An aspartate flanked by two more aspartates marks this site on a nucleotidyltransferase from Microbacteriaceae. The binder is an antibody Fv. All structures and outcomes are computed, not measured, with each effect coming from a comparison of predicted interfaces.

Target: MSISYTAEAVTLWVDDDVPSRMVWNGRRWRVSDMPTPLEDLAWSRVTHPPMIRGWRFQATNELGVSFVFDVIWSVSDREWSLVRVYD

Starting design: VH: QVHLVQSGSELKKPGASVKVSCKASGYDFSLYSMKWVRQAPGQGLEWMGWIDDFFGRPAYAQGFTGRFVFSLDTSVDTAFLEISSLKTEDTGIYYCATTESYRETSPSGKRGPIHVWGRGTLVTVSS VL: QSVLTQPPSASGTPGQSVNISCSGSSSNIGRFFVYWYQQLPGTAPKLLIYRDDNRPSGVPDRFSGSKSDTSASLAISGLRSEDEADYYCATWDLSLKGKLFGGGTKLTVL

Here is the predicted structure of the unmutated complex.
């Protein structure tokens, strides 16, 4: 298993309040396990607006390649950022 | 306006099969996933799983990985649940429900989920 | 074993308040948003609360949700006879890798 660190913008889709799809590296990735909120970001005590600001999930592209991804919401850039990839 | 119309009640004998339909109107199937929920008589709600058109692959909850098949026909905006080798314990109301898969461009959380339920299809399995 | 535990029943008189509890674990309520559904007799469930404490358009503000640690609560103030229904909590569960419903609470308005 190898870990790559990045700060790369990604497009994230959400279904029923959990990540469902991602576009990264020119490919579409379907989330293929149950996403886990990242602990340090999931404890934001937000009553309004409520949110979860970081996720870890496995996703699989159309070629059948799967990785685990950590994504976080970048407040300064107002976008989702891929911060770790686990091979 | 999203609306789900489910097929009518079914009376079946053990060992038969049933196919329940759930026709969607007022939305594009590419933006929504279809969820299936069972409710046995006098019992609570039970998650069965879901299907969407992204790769066309269903996800089944534990206990629903055998005789239960979800499918979509996007040409007529209809989701299907097929139950084979029916057992009397399959008796219950089967609901379809849809939620929107949307591009997350703000974590503010102001966009509420779209949760629309069909009225349910009663499947009765008795000898 | 992942379970959301609700009291099987609750009751109150018109105008009173009632709380319906939902007890879970760190694999569900402790990690994911909680939803509440209302199921009136003979009807499909309706979303009542999403993301722990938010109301969809059309749900009166006498319905409110809250969450602390691994437990959630639905509060109904100013009870009315039309509130007589079954109420379900729901959340995602990491161990089941899917959605989990509570056993439901039958609310009787006397």
């Amino acid at each position: 298993m190898s870990i790559s660190y990045t700060a790369e913008a990604v497009t994230l889709w959400v279904d029923d309040d959990v990540p469902s799809r991602m576009v990264w590296n020119g490919r579409r990735w379907r989330v293929s396990d149950m996403p886990t909120p990242l602990e340090d970001l999931a404890w934001s005590r937000v009553t309004h607006p409520p949110m979860i600001r970081g996720w870890r999930f496995q996703a699989t592209n159309e070629l059948g390649v799967s990785f685990v991804f950590d994504v976080i919401w970048s407040v300064s850039d107002r976008e989702w950022s891929l911060v770790r990839v686990y091979d | 306006q999203v609306h789900l119309v489910q097929s009518g009640s079914e009376l079946k004998k053990p060992g038969a099969s049933v196919k329940v339909s759930c026709k969607a109107s007022g939305y594009d199937f590419s933006l929504y996933s279809m969820k299936w929920v069972r409710q046995a008589p006098g019992q609570g709600l039970e998650w069965m799983g879901w299907i969407d058109d992204f790769f066309g692959r269903p996800a089944y909850a534990q206990g629903f990985t055998g005789r239960f098949v979800f499918s979509l026909d996007t040409s007529v905006d209809t989701a299907f649940l097929e139950i084979s080798s029916l057992k009397t314990e399959d008796t219950g109301i089967y609901y379809c429900a849809t939620t929107e898969s949307y591009r997350e461009t703000s974590p503010s959380g102001k966009r509420g989920p779209i949760h629309v339920w069909g009225r349910g299809t009663l499947v009765t399995v008795s000898s | 074993q992942s379970v959301l535990t609700q009291p099987p029943s609750a009751s109150g008189t018109p105008g009173q308040s009632v709380n319906i509890s939902c007890s879970g674990s760190s694999s569900n309520i402790g990690r994911f948003f909680v939803y509440w559904y209302q199921q009136l007799p003979g009807t499909a469930p309706k979303l009542l609360i999403y993301r722990d404490d938010n109301r969809p358009s059309g749900v009166p503000d006498r319905f409110s949700g809250s969450k602390s640690d691994t437990s959630a609560s639905l509060a109904i103030s100013g009870l009315r006879s039309e509130d007589e229904a079954d109420y379900y909590c729901a959340t995602w569960d990491l161990s089941l890798k899917g959605k989990l419903f509570g056993g439901g609470t039958k609310l009787t308005v006397l």

Numbering runs sequentially along each chain. Binder residues are marked heavy or light, and all others belong to the target. Each candidate is built on the running best and compared with it.

## Candidate 1

Problem: With heavy F55L, light F33Y and light Y35Q, is predicted binding stronger or weaker?

Solution: Far weaker, and no reliable pose emerges. In the starting design, heavy Phe55 rests against Arg30, light Phe33 against Met51 and Ile52, and light Tyr35 hydrogen-bonds to Asp17 and the Asp16 backbone. Without a pose, the loss cannot be traced to one change.

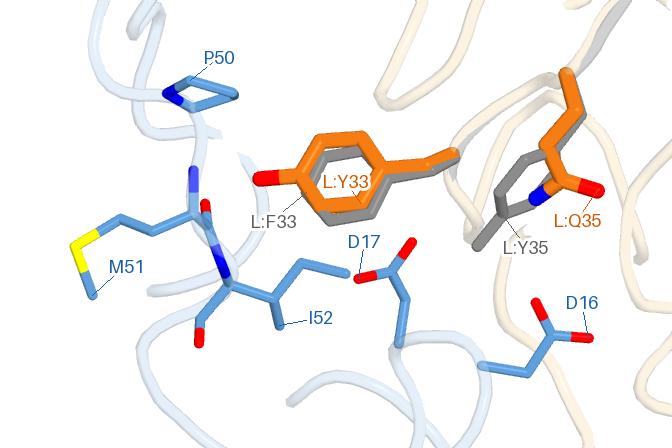
Light F33Y and Y35Q are laid onto the earlier pose near Asp16, Asp17 and Ile52, with old side chains gray, new ones orange and target residues blue. In every panel, a dashed line is a polar contact in that particular model; the text goes by what most predictions agree on, which may be fewer bonds.

## Candidate 2

Problem: For heavy E100G with light Y35F, indicate the direction of any change in predicted binding.

Solution: Downward, again with an uncertain pose. Heavy Glu100 only grazes the target, whereas light Tyr35 hydrogen-bonds to the acidic loop. Phenylalanine lacks the necessary hydroxyl, a plausible cause, though glycine may also loosen CDR-H3.

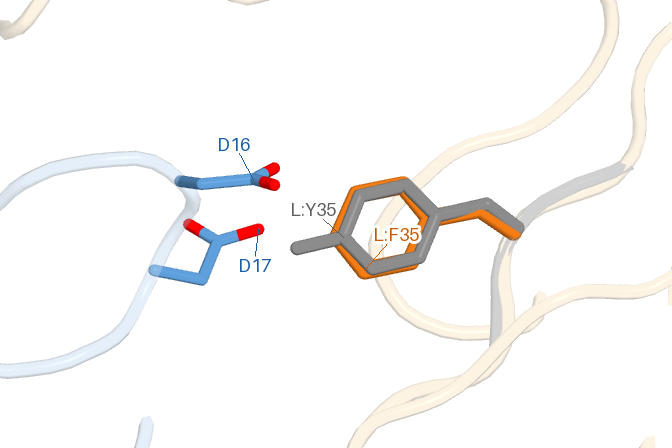
Light Y35F is laid onto the earlier pose beside Asp16 and Asp17.

## Candidate 3

Problem: What do heavy R57A and Y102F do to predicted affinity?

Solution: They leave it about unchanged, and neither is kept. Heavy Ala57 removes a positive charge near Arg30 but loses a backbone hydrogen bond to it. Heavy Phe102 stops packing against Val14 yet preserves their backbone pairing, which needs no particular side chain.

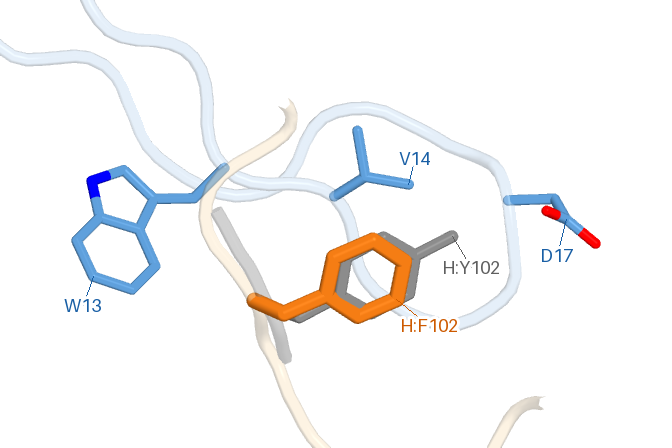
Heavy Y102F is shown with Trp13, Val14 and Asp17.

## Candidate 4

Problem: In what direction, if any, do heavy E104A and light F32Y move predicted binding?

Solution: Sharply upward, giving a new running best. Light Tyr32 stays against Met34 and Pro37, trades Trp55 for Val18, and gains a hydrogen bond to the Pro35 backbone. Heavy Ala104 keeps its backbone pairing with Leu12 and its packing on Trp80, while removing a charge from beside Val14 and Trp80. Either change could account for the gain.

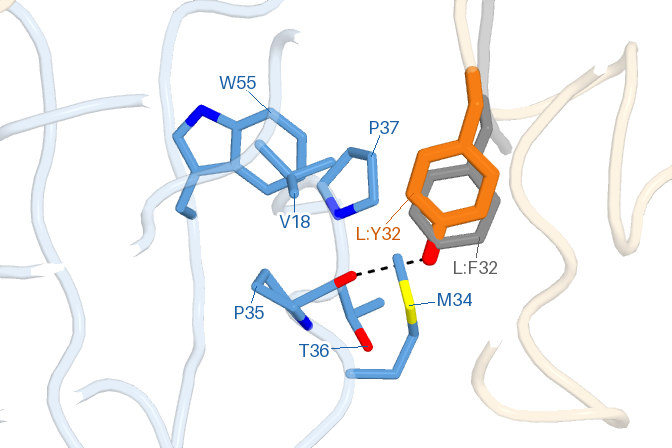
Light F32Y is shown with Val18, Met34, Pro35 and Pro37.

## Candidate 5

Problem: Is predicted binding better after heavy F54Y and T99N, or not?

Solution: Better, yes, and both are carried forward. Heavy Tyr54 lies against Arg21, Arg28, Trp29 and Arg30 just as phenylalanine does, and heavy Asn99 keeps the hydrogen bond to Asp15. Other contacts come and go, leaving no clear explanation.

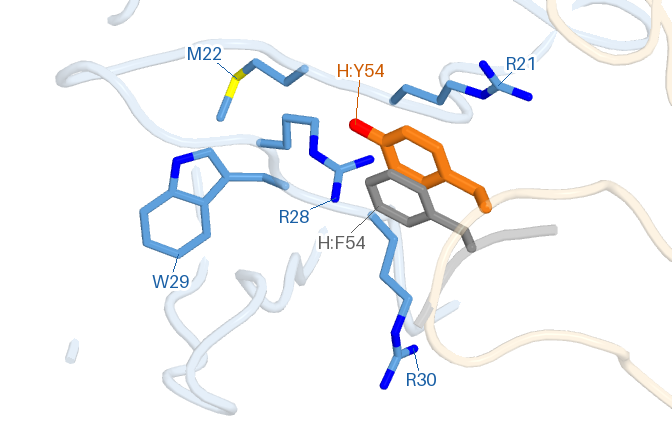
Heavy F54Y is shown with Arg21, Arg28, Trp29 and Arg30.

## Candidate 6

Problem: Do heavy L31D, heavy N99T and light R31S make predicted binding stronger or weaker?

Solution: Stronger, and this becomes the running best. Heavy Leu31 only brushes Trp13, but aspartate there forms a salt bridge with Arg21. The restored heavy Thr99 holds Asp15 and packs against Asp16, which gains a salt bridge from heavy Lys35. Light residue 31 remains peripheral. Better charge pairing is a likely reason.

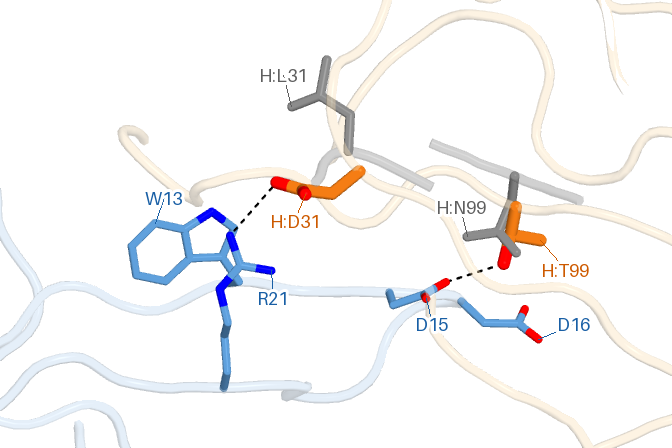
Heavy N99T and L31D are shown with Asp15, Asp16 and Arg21.

## Candidate 7

Problem: Which way, if at all, does predicted binding change with heavy A104D, heavy S106F and light R51K?

Solution: Steeply downward. Heavy Asp104 keeps its backbone bonds but sets a charge against nonpolar Val14 and Trp80. Heavy Phe106 adds packing on Thr47, Trp73 and Arg78, and light Lys51 retains the Asp17 salt bridge. The awkward charge and the loss of heavy Asp31's bridge to Arg21 may outweigh the added packing.

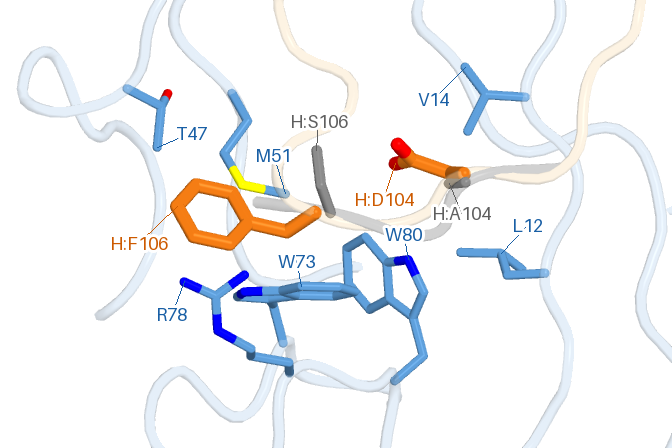
Heavy A104D and S106F are shown with Val14, Trp73 and Trp80.

## Candidate 8

Problem: What happens to predicted affinity with heavy Y32V, light F33Y and light R51H?

Solution: It falls a long way. Light His51 replaces the Asp17 salt bridge with a hydrogen bond, probably a poorer match for an acid. Light Tyr33 bonds to the Ile52 backbone but leaves Ser44, Pro50 and Met51. Heavy residue 32 has little target contact either way.

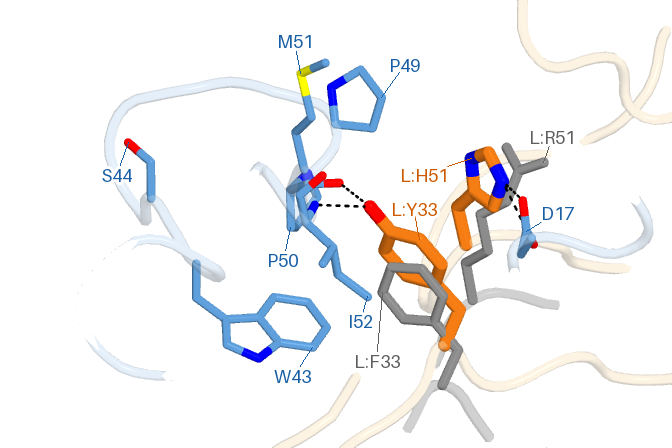
Light F33Y and R51H are shown with Asp17, Pro50, Met51 and Ile52.

## Candidate 9

Problem: In what direction, if any, would heavy R103D and P107A move predicted binding?

Solution: Downward, and the pose shifts. Heavy Arg103 lies along Thr11 and Trp13, whereas aspartate gives up that packing and sits near Asp17, where repulsion is likely. Heavy Ala107 keeps Trp73 but loses proline's contacts with Thr47.

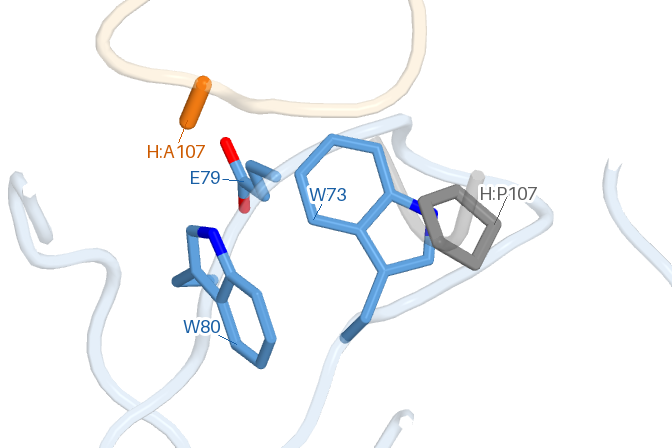
Heavy P107A is shown near Trp73 and Trp80, with the old binder laid onto the new pose.

## Candidate 10

Problem: Do heavy F55Y, heavy A104D and light W92R improve predicted binding, or not?

Solution: No, it is far worse. Heavy Tyr55 loses phenylalanine's packing against Arg21 and Arg30, and heavy Asp104 again brings a charge to Val14. Light Arg92 still meets Val18 and Met34 and adds a salt bridge to Asp16, but heavy Lys35 loses its own. The bridge may simply change hands, at the price of a broad aromatic ring.

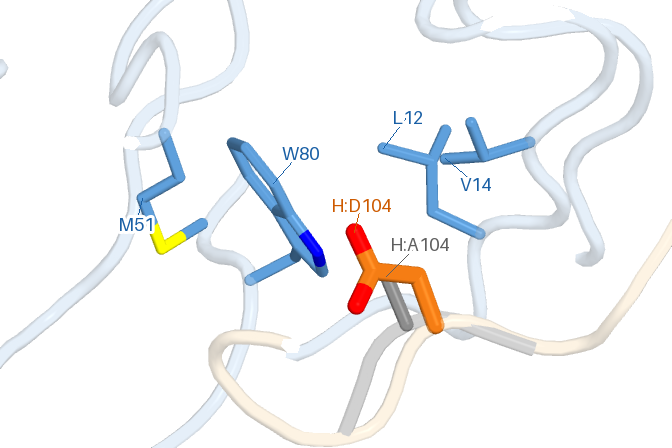
Heavy A104D is shown with Leu12, Val14 and Trp80.

## Candidate 11

Problem: Pick the word for predicted binding with heavy Y102R, T105D and G109H: stronger or weaker?

Solution: Weaker. Heavy Arg102 keeps the backbone pairing with Val14 but not the packing, and heavy Asp105, like threonine, only skims Trp73. Heavy His109 loses the backbone bond to Pro49, which may depend on glycine's flexibility. Salt bridges to Arg21 and Asp16 also disappear.

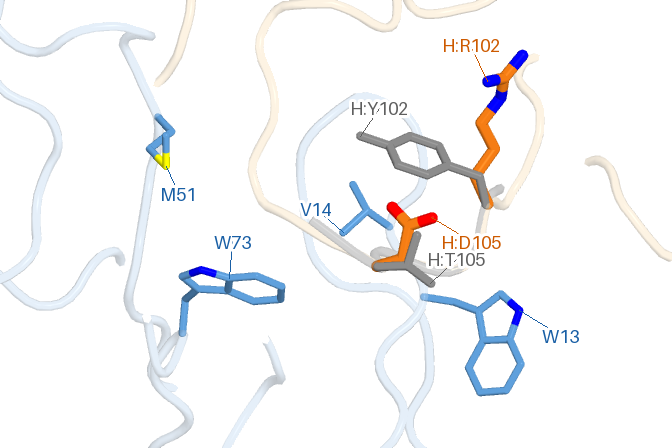
Heavy Y102R and T105D are shown with Val14 and Trp73.

## Candidate 12

Problem: For heavy P107L with light D93L, give the direction of any change in predicted binding.

Solution: Far downward. Heavy Leu107 keeps Trp73 and reaches Arg53 and Trp80, but gives up both packing and a backbone bond at Thr47. Proline may help shape this loop. Light Asp93 has only a glancing contact with Met34 to lose, although it could support its own loop.

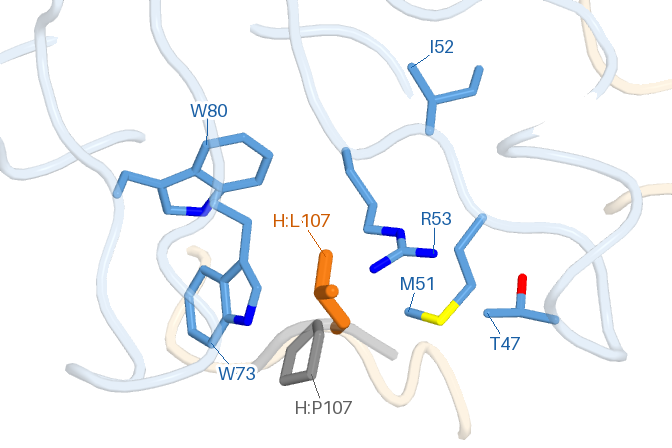
Heavy P107L is shown with Thr47, Arg53, Trp73 and Trp80.

## Candidate 13

Problem: What do heavy P107A and light Y32F do to predicted affinity?

Solution: They lower it greatly. Heavy Ala107 drifts from both Thr47 and Trp73. Light Phe32 packs against Met34, Pro37 and Trp55 as tyrosine does, but cannot hydrogen-bond to Pro35. Together with candidate 4, this suggests the hydroxyl is useful, though neither comparison isolates it.

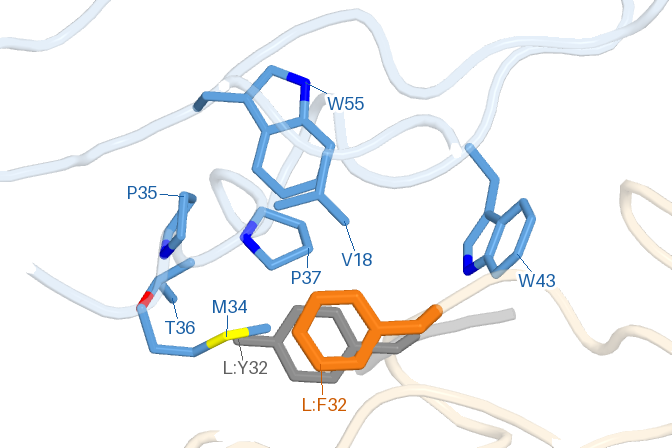
Light Y32F is shown with Met34, Pro35, Pro37 and Trp55.

## Candidate 14

Problem: Where, if anywhere, do heavy S108R and light D52N move predicted binding?

Solution: Nowhere much, so the running best stands. Heavy Arg108 packs against Met51, which serine only grazes, while light Asn52 loses the salt bridge to Arg45. Heavy Gly109's bond to Pro49 and heavy His115's to Asp16 also go. These contacts may be dispensable, or offset by the new packing.

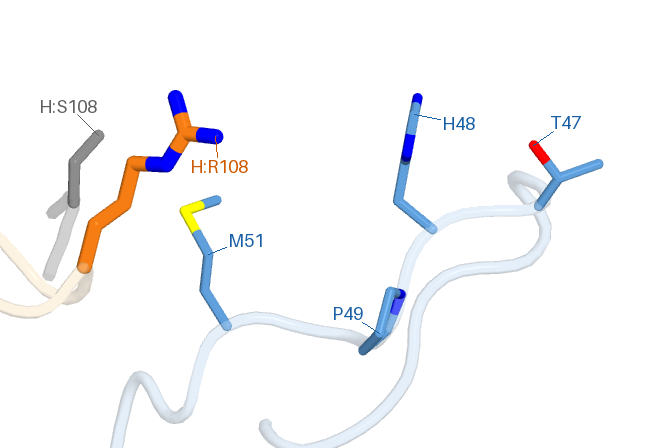
Heavy S108R is shown with Thr47, His48, Pro49 and Met51.

## Candidate 15

Problem: Is predicted binding better after heavy S33T, heavy S101G and light G30N, or not?

Solution: It is much worse, with a shifted pose. Heavy Thr33 preserves the hydrogen bond to Asp15, and light residue 30 stays marginal. Heavy Gly101 loses serine's packing on Asp15 and hydrogen bond to Ser20, making it the most visible suspect.

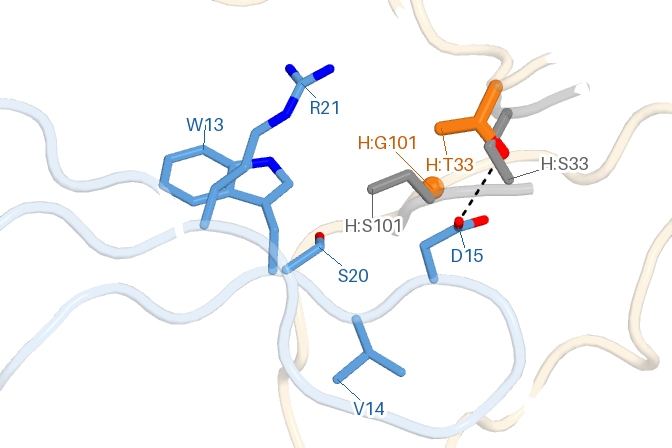
Heavy S101G and S33T are shown with Val14, Asp15 and Ser20.

## Candidate 16

Problem: With heavy S101P, R103K and A104E, is predicted binding stronger or weaker?

Solution: Weaker. Heavy Pro101 also lets go of Asp15 and Ser20. Heavy Lys103 keeps Thr11 but loses Trp13, perhaps for lack of arginine's flat end group. Heavy Glu104 retains its backbone bonds while placing a charge against Met51 and Trp80.

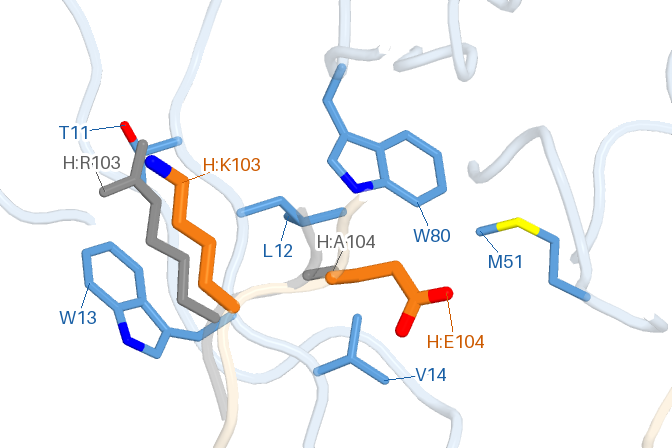
Heavy A104E and R103K are shown with Thr11, Trp13, Met51 and Trp80.

## Candidate 17

Problem: For heavy A104E with light W92R, indicate any change in predicted binding.

Solution: It deteriorates sharply. Heavy Glu104 lies against Val14 and Trp80, and light Arg92 again takes over heavy Lys35's salt bridge to Asp16. This echoes candidate 10, but both pair the arginine with an acid at heavy 104, so the two effects cannot be separated.

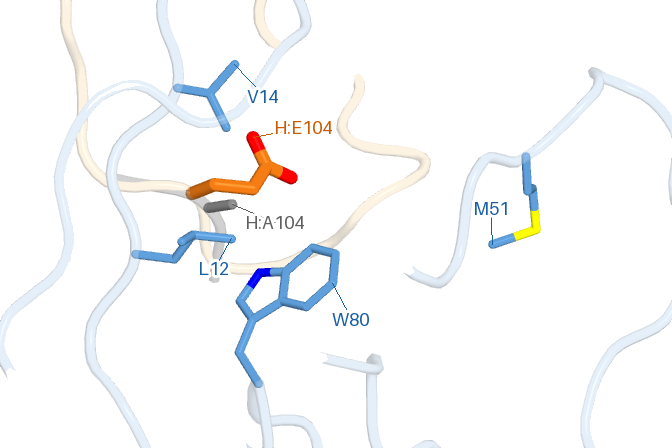
Heavy A104E is shown with Leu12, Val14 and Trp80.

## Candidate 18

Problem: What do heavy H115N and light Y35K do to predicted affinity?

Solution: They lower it. Heavy Asn115 loses histidine's hydrogen bond to Asp16. Light Lys35 swaps tyrosine's bond to Asp17 for a salt bridge to Asp16, while heavy Lys35 and heavy Asp31 lose their bridges to Asp16 and Arg21. Another positive charge seems to displace an existing partner.

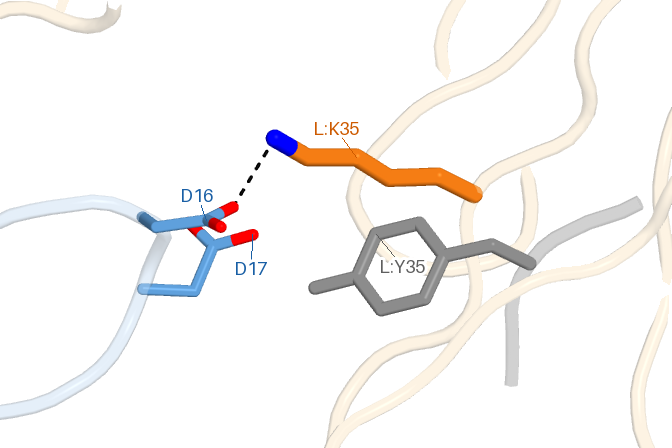
Light Y35K is shown with Asp16 and Asp17.

## What the target wants

The overall best is candidate 6, which has a confidently modelled interface and is predicted to bind far better than the start. It carries heavy L31D, F54Y and E104A, with light R31S and F32Y.

Final design: VH: QVHLVQSGSELKKPGASVKVSCKASGYDFSDYSMKWVRQAPGQGLEWMGWIDDYFGRPAYAQGFTGRFVFSLDTSVDTAFLEISSLKTEDTGIYYCATTESYRATSPSGKRGPIHVWGRGTLVTVSS VL: QSVLTQPPSASGTPGQSVNISCSGSSSNIGSYFVYWYQQLPGTAPKLLIYRDDNRPSGVPDRFSGSKSDTSASLAISGLRSEDEADYYCATWDLSLKGKLFGGGTKLTVL

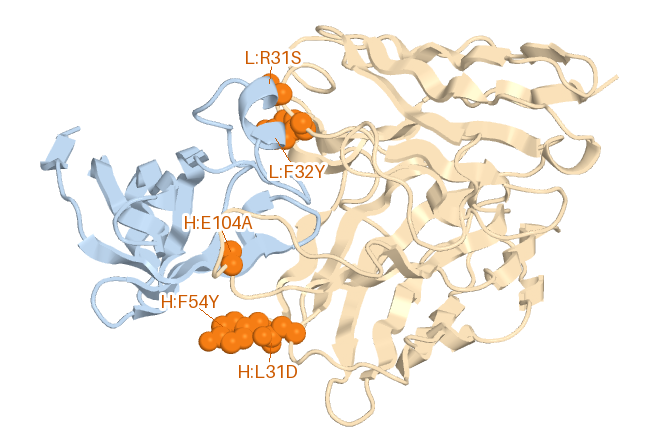
The final complex shows the target in pale blue, the binder in pale orange and side chains that differ from the start as orange spheres.

Because the changes come in groups, advice on single positions is inferred. The predictions favor surrounding the acidic loop with hydrogen-bond donors and well-placed positive charges. Asp15 takes small hydroxyl residues at heavy 33, 99 and 101, plus heavy Lys35. Asp16 takes that same lysine, light Lys99 and light Trp92, while Asp17 takes light Tyr35 and Arg51. Nearby, Arg21 suits an acid at heavy 31 and aromatic rings at heavy 54 and 55.

Along the strand from Thr11 to Val14, the predictions favor backbone pairing through heavy 102 and 104, with arginine at heavy 103 and a small, uncharged residue at heavy 104. They also favor heavy Pro107 against Thr47 and Trp73, light Tyr32 beside Pro35, and light Phe33 against Met51 and Ile52.

The modelled results discourage acids at heavy 103 or 104, replacing heavy Ser101 or Pro107, and trading light Tyr35 or Trp92 for extra positive charge at Asp16.